# Designing a minibinder for a phospholipase D-like protein

The target is a phospholipase D-like domain-containing protein from Gammaproteobacteria.

Target sequence: MHDLNKLRLGKSPNEVSNIETRQEVYDAVLEITKQSSKKIAIISKDLEPLIYNQSDFLEALKNIALNGRRTQIRILVSDVEAIRNADHRLLDLSSKLPSFIELRKISPEYKNFNKAMLIADEIGYLYRGNANRYEGKINFNSPRECKNLLDKFDEMWETALIDKNLRRIHI

Starting binder: MATPEERIDRVLELAEERGYSVEDVFLVLWEAEDGDSEYSITINEDESDEELLERALERLREVREERERNQ

This is the structural model for those sequences.
Amino acid sequence: MHDLNKLRLGKSPNEVSNIETRQEVYDAVLEITKQSSKKIAIISKDLEPLIYNQSDFLEALKNIALNGRRTQIRILVSDVEAIRNADHRLLDLSSKLPSFIELRKISPEYKNFNKAMLIADEIGYLYRGNANRYEGKINFNSPRECKNLLDKFDEMWETALIDKNLRRIHI
Amino acid sequence: MATPEERIDRVLELAEERGYSVEDVFLVLWEAEDGDSEYSITINEDESDEELLERALERLREVREERERNQ
Repeated sequence: MHDLNKLRLGKSPNEVSNIETRQEVYDAVLEITKQSSKKIAIISKDLEPLIYNQSDFLEALKNIALNGRRTQIRILVSDVEAIRNADHRLLDLSSKLPSFIELRKISPEYKNFNKAMLIADEIGYLYRGNANRYEGKINFNSPRECKNLLDKFDEMWETALIDKNLRRIHI
Repeated sequence: MATPEERIDRVLELAEERGYSVEDVFLVLWEAEDGDSEYSITINEDESDEELLERALERLREVREERERNQ
């Protein structure tokens, strides 16, 4: 059930697998991202450094961007201060790769939204119903559920704020 | 001596001056700390910024051609 090596984005059966620990979340995030070729959508309030500020994950994102300008990595956050205080490397990466990676701050109208997720190629997902906990679900082949998640993501994305504090000034 | 980050920034400036995609060049020069990038090139301390840019552009072309052949 938790043998991620056997899951294939878009080719495995449409089956939900449960995850419970930080390590399981990270392993799943890394594996689904490594299998992604075009699109990643992430909601994470403080961009969880133990998951998203890890070298292997950042390299997996870079590898997607190498496929060219058809790639799109969209990230919704809310705790901008925590992200800056962590010196989160995704801030630097997004400033260097603005055509591929975009961060936006969740609008205050969604202040009660307390979920975390990653959606890969509109096909597979990792979903945690409480952003403060690691328990969640993964499915490497559920275009229908990804559409439902992305409908909400896109709604939040269109109202999200472009925050100057999410940009790093280099030189 | 310039840090790796400062060296990369200078090469990116050169790429922009020459009309190349800065983002594309960054993709093959940058490597996460402790990362194991299959596609990044190794920065040699003895090479000039021009030489590094030329190697980066060649690497980018190689990666993109390989991926298009495999589609």

All structures and binding outcomes here are computed predictions, not measurements.

## Round 1: E23N/L27V

Q: What would you expect from applying E23N/L27V to the starting binder?

A: Expect much weaker predicted binding. In binder helix 2, Glu23 lies against target residues Leu97 through Phe100 and hydrogen-bonds to Ser99, while binder Leu27 nestles among the target's Lys62, Ala65, Leu66 and Leu97. The variant cannot be placed reliably on the target. The shorter side chains may fail to reach their partners, though their effects cannot be separated. The starting design remains the current lead.

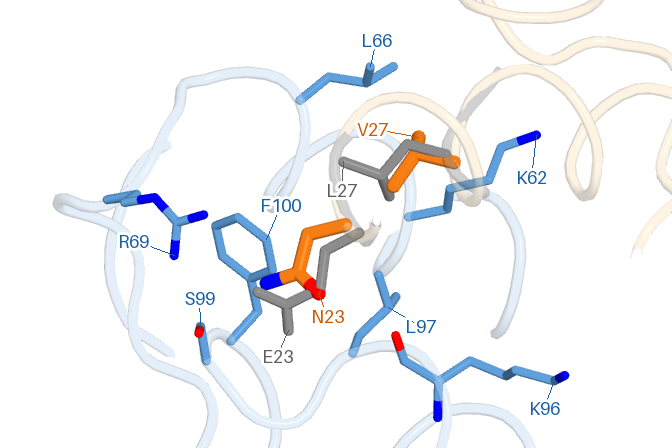
E23N/L27V overlaid on the earlier design's pose, with old side chains gray, new ones orange and target residues, including Lys62, Leu97 and Ser99, blue. Dashes in these pictures mark polar contacts in a single prediction; a bond that most other predictions lack is treated as absent in the text.

## Round 2: E33L

Q: Relative to the current lead, would E33L raise or lower binding?

A: Lower it, the prediction says. Binder loop residue Glu33 hydrogen-bonds through its backbone to target Ser55, and with leucine the binder's placement becomes uncertain. Leucine has the same backbone, so that contact does not explain the loss.

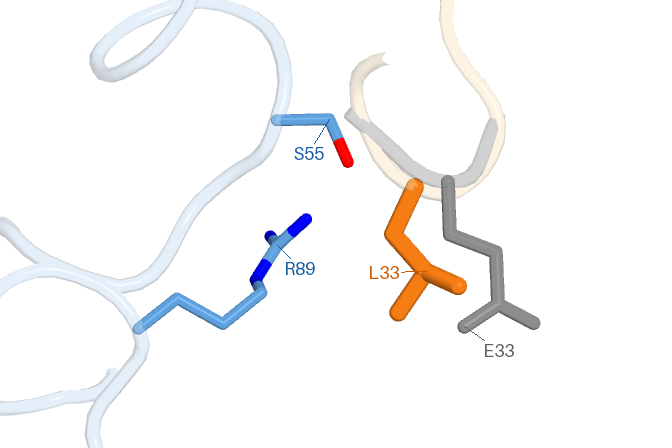
E33L with target Ser55 and Arg89.

## Round 3: D24P

Q: In which direction, if any, does D24P move binding?

A: Sharply downward, as modelled. Binder Asp24 only grazes target Phe100, yet the variant finds no dependable docking position. Proline lacks a backbone amide hydrogen and may distort helix 2, which presents much of the binding surface.

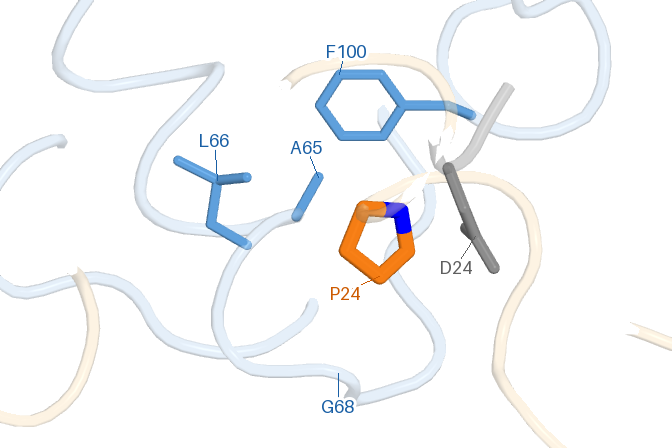
D24P with target Ala65, Leu66 and Phe100.

## Round 4: E23H

Q: Does E23H enhance binding?

A: No, it greatly reduces predicted binding, and no clear bound arrangement emerges. Binder Glu23 hydrogen-bonds to both the backbone and side chain of target Ser99. A histidine ring probably cannot reproduce the geometry of that flexible carboxylate.

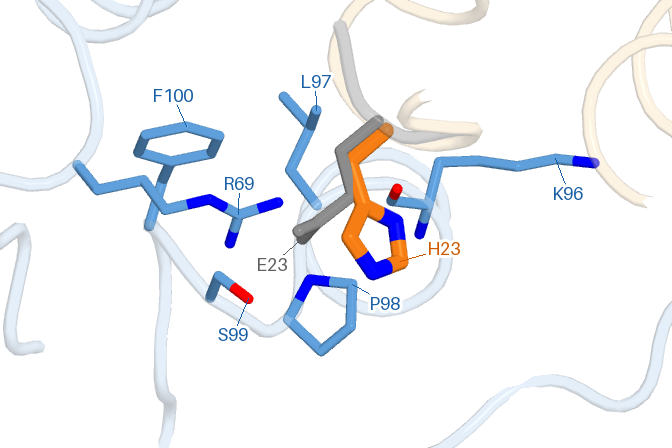
E23H overlaid on the earlier design's pose, with target Leu97, Pro98, Ser99 and Phe100.

## Round 5: E23T/R64Y

Q: What would you expect if the binder carried E23T/R64Y?

A: Expect far weaker computed binding, with no trustworthy placement. Arg64, in binder helix 3, merely brushes target Leu66, whereas binder Glu23 grips target Ser99. Threonine's short reach is the likelier culprit, given the other losses at position 23, but the tyrosine may contribute.

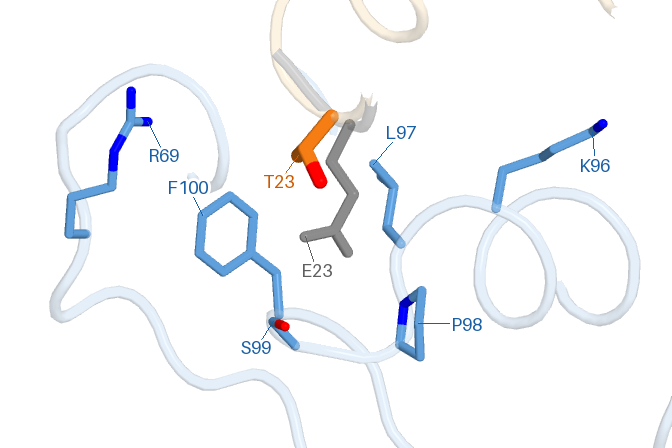
E23T with target Leu97, Pro98, Ser99 and Phe100.

## Round 6: D34T/S37E

Q: Would D34T/S37E raise or lower binding against the current lead?

A: Lower it, by prediction. In the binder's loop, Asp34 skims target Ser55, and Ser37 hydrogen-bonds to target Glu59. The variant's contacts are uncertain, but replacing a hydroxyl with a carboxylate beside Glu59 could turn attraction into repulsion. Neither mutation is tested alone.

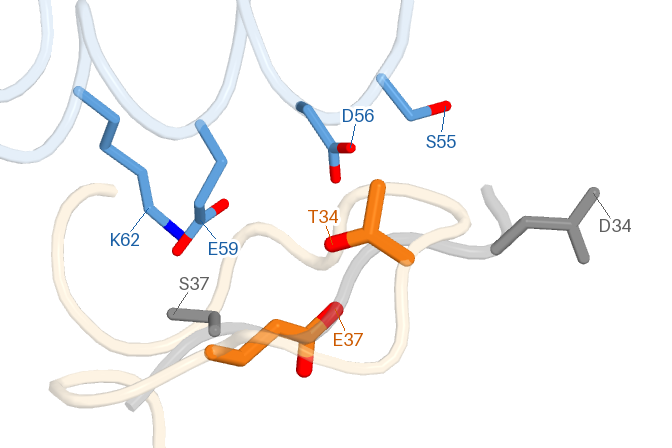
D34T/S37E with target Ser55, Asp56, Glu59 and Lys62.

## Round 7: L12Y

Q: Which way, if any, does binding shift with L12Y?

A: Downward: predicted binding deteriorates. Leu12, in binder helix 1, has only glancing contact with target Lys96, and the tyrosine variant docks unconvincingly. So slight a contact explains little; perhaps the larger ring disturbs the binder's own packing.

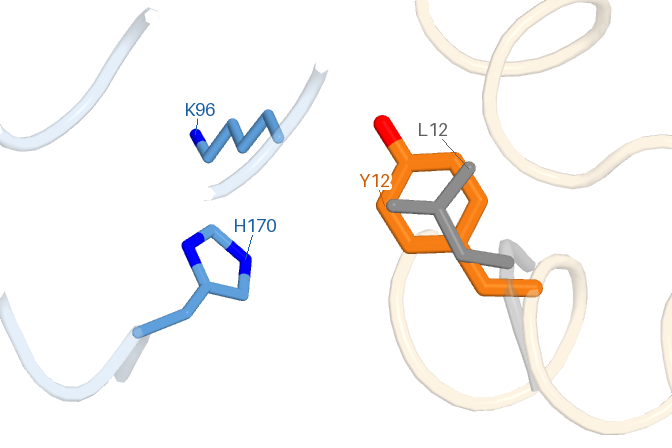
L12Y with target Lys96 and His170.

## Round 8: W30R/E31T/E33T

Q: Does W30R/E31T/E33T strengthen binding?

A: No, modelled binding falls steeply. Binder loop residue Trp30 rests against target Leu58, Lys62 and Leu93. Binder Glu31 lightly meets target Glu59 and Lys62, and binder Glu33 makes its backbone bond to target Ser55. The variant has no reliable placement. Arginine plausibly suits that leucine-lined, lysine-edged patch poorly, although the threonines may share the blame.

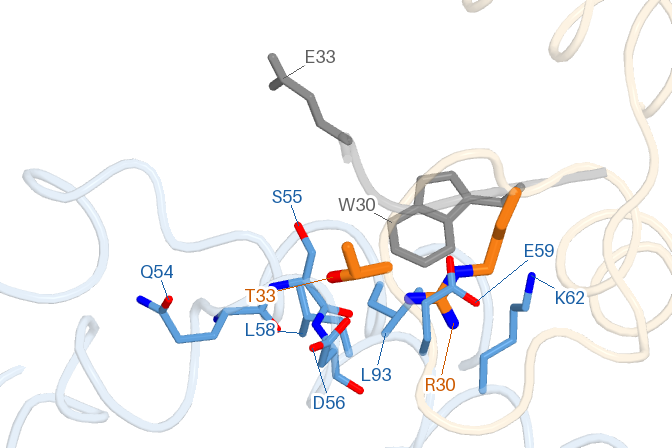
W30R/E33T overlaid on the earlier design's pose, with target Ser55, Leu58, Lys62 and Leu93.

## Round 9: F26I

Q: What would you expect from F26I?

A: Expect weaker predicted binding. Phe26, in binder helix 2, covers target Leu93, Lys96 and Leu97, and isoleucine no longer reaches Leu93. The salt bridge from binder Asp9 to target Lys96 also disappears. Binder Trp30 gives up target Leu58 and its backbone bond to Lys62, meeting Asp92 and Lys96 instead, while binder Glu33 gains a salt bridge to target Arg89. The aromatic ring seems to support a better overall fit.

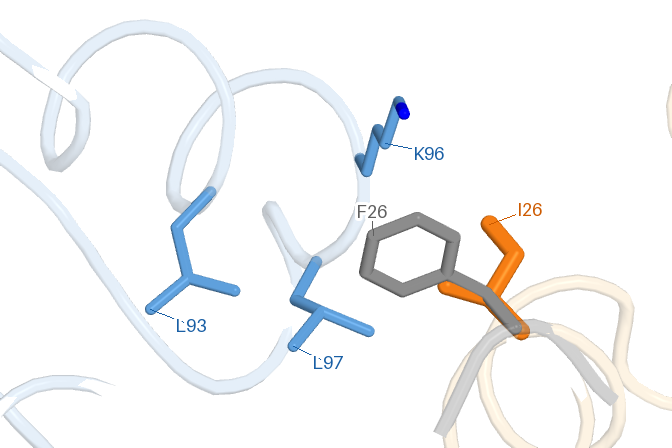
F26I with target Leu93, Lys96 and Leu97.

## Round 10: S21N/E33D/R64P

Q: Compared with the current lead, would S21N/E33D/R64P raise or lower binding?

A: Lower it greatly, according to the prediction, leaving the complex ill-defined. Beforehand, binder Ser21 has no consistent partner, binder Glu33 bonds through its backbone to target Ser55, and binder Arg64 just reaches target Leu66. These contacts hardly explain so large a loss. Proline may break helix 3, but its effect is not isolated.

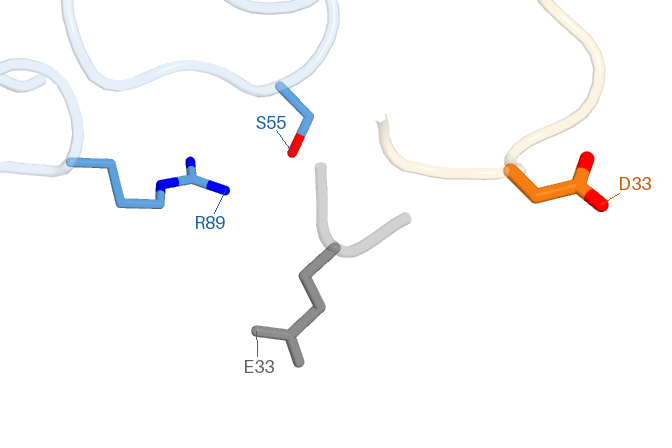
E33D overlaid on the earlier design's pose, with target Ser55 and Arg89.

## Round 11: E31G/Y39D

Q: For E31G/Y39D, what is the direction of any change in binding?

A: Upward: predicted binding improves, and this variant becomes the current lead. In the binder's loop, Gly31 stays as marginal to target Glu59 and Lys62 as glutamate was. Binder Tyr39 leans on target Asn63 and Leu66, while aspartate keeps only Leu66. Elsewhere, binder Asp24 gains a salt bridge to target Arg69, binder Trp30 leaves target Leu58, and binder Arg67 loses a hydrogen bond to target Asn63. The loop may settle more comfortably, but neither mutation can be credited alone.

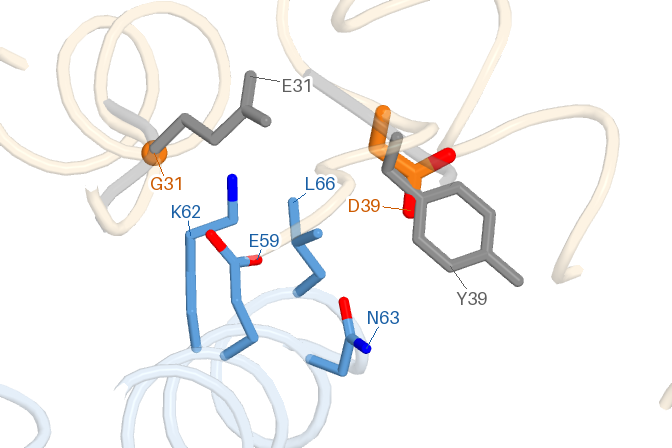
E31G/Y39D with target Glu59, Lys62, Asn63 and Leu66.

## Round 12: A32N/D39Y

Q: What would you expect on adding A32N/D39Y to the new lead?

A: Expect much weaker modelled binding. Binder Ala32 tucks against target Ser55 and Glu59, with a backbone hydrogen bond to the latter; asparagine holds no lasting contact. Binder Tyr39 and Arg67 recover their contacts with target Asn63, and binder Asp34 engages target Ser55, but binder Ser37 loses a hydrogen bond to target Lys62. Position 32 may need a small residue, though restoring the tyrosine could also undo the previous gain.

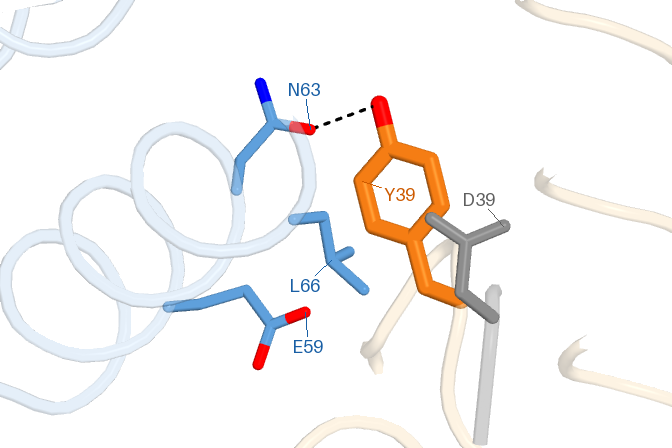
D39Y with target Glu59, Asn63 and Leu66.

## Round 13: S21D

Q: Would S21D raise or lower binding relative to the current lead?

A: Raise it, the prediction says, so S21D is carried forward. In the lead entering this round, binder loop residue Ser21 hydrogen-bonds to target Arg69. Aspartate turns that contact into a salt bridge, and the added charge attraction is the likely source of the gain.

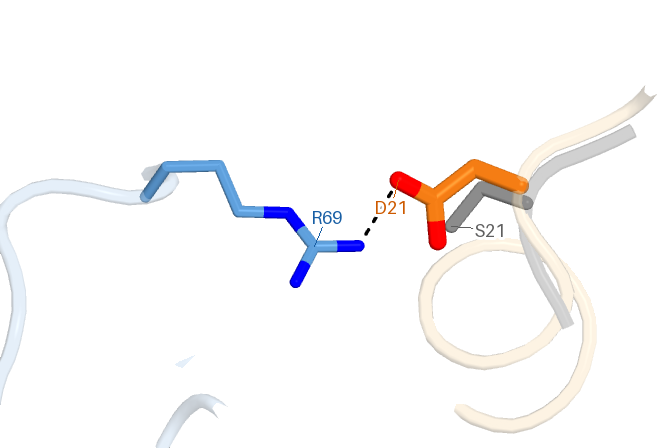
S21D with target Arg69.

## Round 14: D24L/E38P/I41V

Q: In which direction, if any, does D24L/E38P/I41V take binding?

A: Upward: computed binding improves, and all three mutations join the current lead. Binder position 24 trades its salt bridge with target Arg69 for nonpolar contact with target Phe100, perhaps affordably because binder Asp21 already pairs with that arginine. Binder loop positions 38 and 41 have no persistent target contact before or after, and binder Arg64 loses a hydrogen bond to the backbone of target Leu66. Leucine against an aromatic ring is an appealing explanation, but the loop mutations may also help.

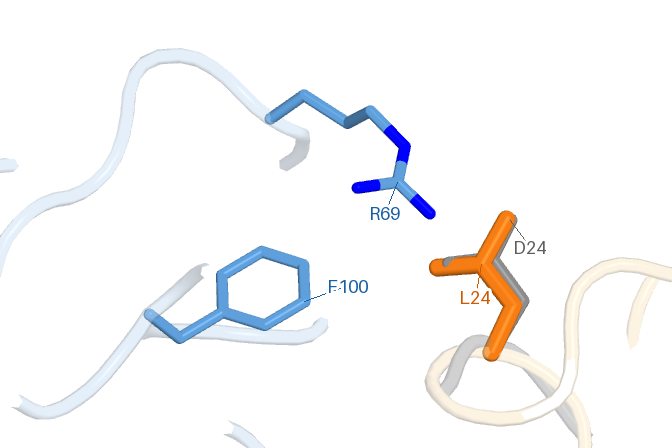
D24L with target Arg69 and Phe100.

## Round 15: F26D

Q: Does F26D enhance binding?

A: No, it severely reduces predicted binding. Binder Phe26 lies across target Leu93, Lys96 and Leu97, whereas the aspartate variant cannot be docked with confidence. Any attraction to that lysine probably fails to repay losing the ring and placing a charge beside leucines.

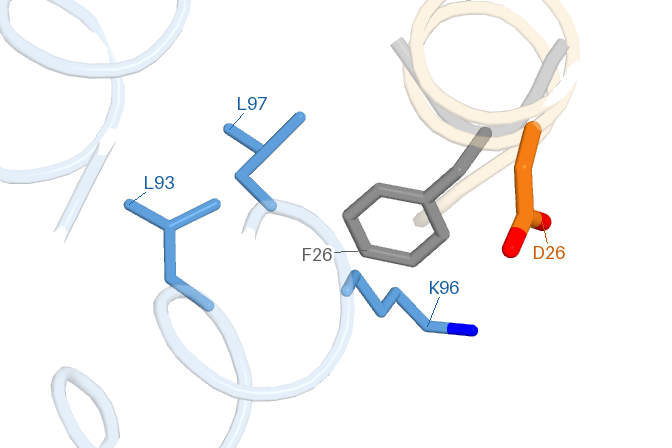
F26D with target Leu93, Lys96 and Leu97.

## Round 16: D21Y/V63L

Q: What would you expect if D21Y/V63L were applied?

A: Expect far weaker predicted binding. Binder Tyr21 gives up the salt bridge to target Arg69 and only skirts target Ser99 and Phe100. Position 63, in binder helix 3, scarcely meets target Leu66 with either side chain. Binder Leu24 and Leu27 both lose target Phe100, and binder Arg67 loses its bond to the backbone of target Asn63. The missing salt bridge is the natural suspect, although V63L is not ruled out.

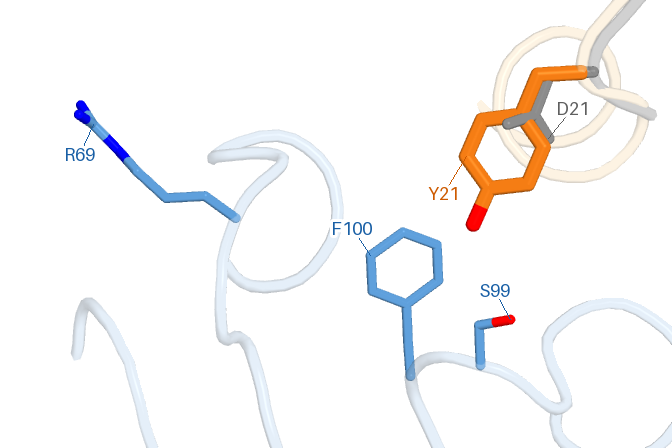
D21Y with target Arg69, Ser99 and Phe100.

## Round 17: L27F/S37T

Q: Against the current lead, would L27F/S37T raise or lower binding?

A: Lower it drastically, as modelled, with no credible bound arrangement. Binder Leu27 fits among target Lys62, Ala65, Leu66, Leu97 and Phe100, where phenylalanine may be too bulky. Threonine keeps a hydroxyl like the one binder Ser37 offers target Glu59, but its branching could also carry a cost.

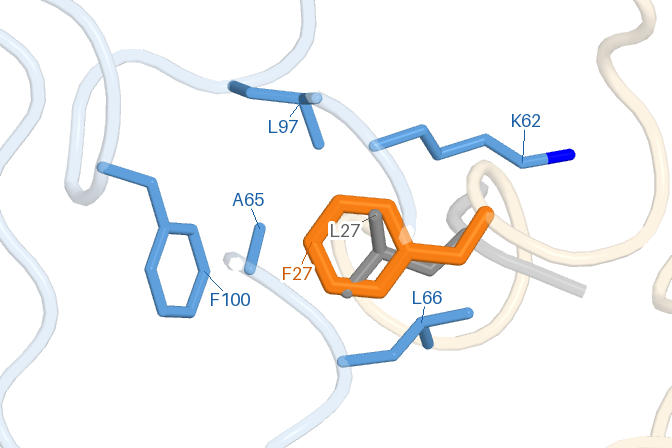
L27F with target Lys62, Ala65, Leu66, Leu97 and Phe100.

## Round 18: D21Y/L24Q/L27Y

Q: Which way, if any, does binding move with D21Y/L24Q/L27Y?

A: Steeply downward, by prediction, and the variant's placement is unresolved. The mutations replace the binder's salt bridge partner for target Arg69, put a polar amide beside target Phe100, and introduce a large ring where binder Leu27 sat. Any of these could hurt; crowding at position 27 would also fit round 17.

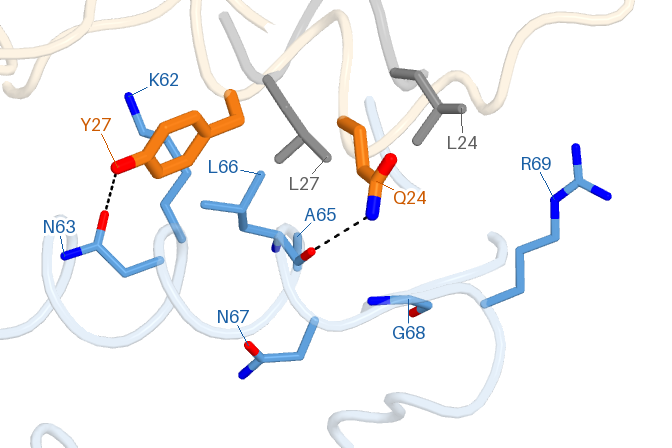
L24Q/L27Y with target Lys62, Ala65, Leu66 and Arg69.

## What this target wants from a binder

The best design carries S21D/D24L/E31G/E38P/Y39D/I41V. It is predicted to bind far better than the start, and its interface is modelled with confidence.

Final binder: MATPEERIDRVLELAEERGYDVELVFLVLWGAEDGDSPDSVTINEDESDEELLERALERLREVREERERNQ

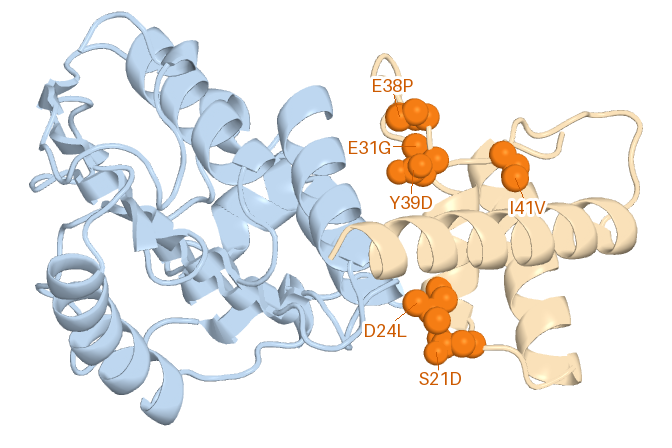
The whole final complex, with the target pale blue, the binder pale orange and side chains that differ from the start as orange spheres.

The predictions favor a nonpolar face on binder helix 2: aromatic Phe26 over target Leu93, Lys96 and Leu97, medium-sized Leu27 among target Ala65, Leu66 and Leu97, and probably Leu24 against target Phe100. Binder Trp30 extends this surface to target Lys62 and Leu93.

Beside that face, they favor well-placed acids: binder Glu23 for target Ser99, and binder Asp21 for target Arg69. In the loop, the best design keeps small residues, with Ala32 and Ser37 meeting target Glu59 and Ser40 meeting target Lys62. It also retains binder Asp9 against target Lys96 and binder Arg67 against target Asn63 and Asn67, although binder positions 9, 40 and 67 are never varied.

The predictions disfavor replacing binder Glu23 or Phe26, as well as proline at 24, tyrosine at 12 and leucine at 33. With less certainty, because the mutations come in groups, they also argue against aromatic rings at binder positions 21 and 27, arginine at 30, larger side chains at 32 and 37, and proline in helix 3.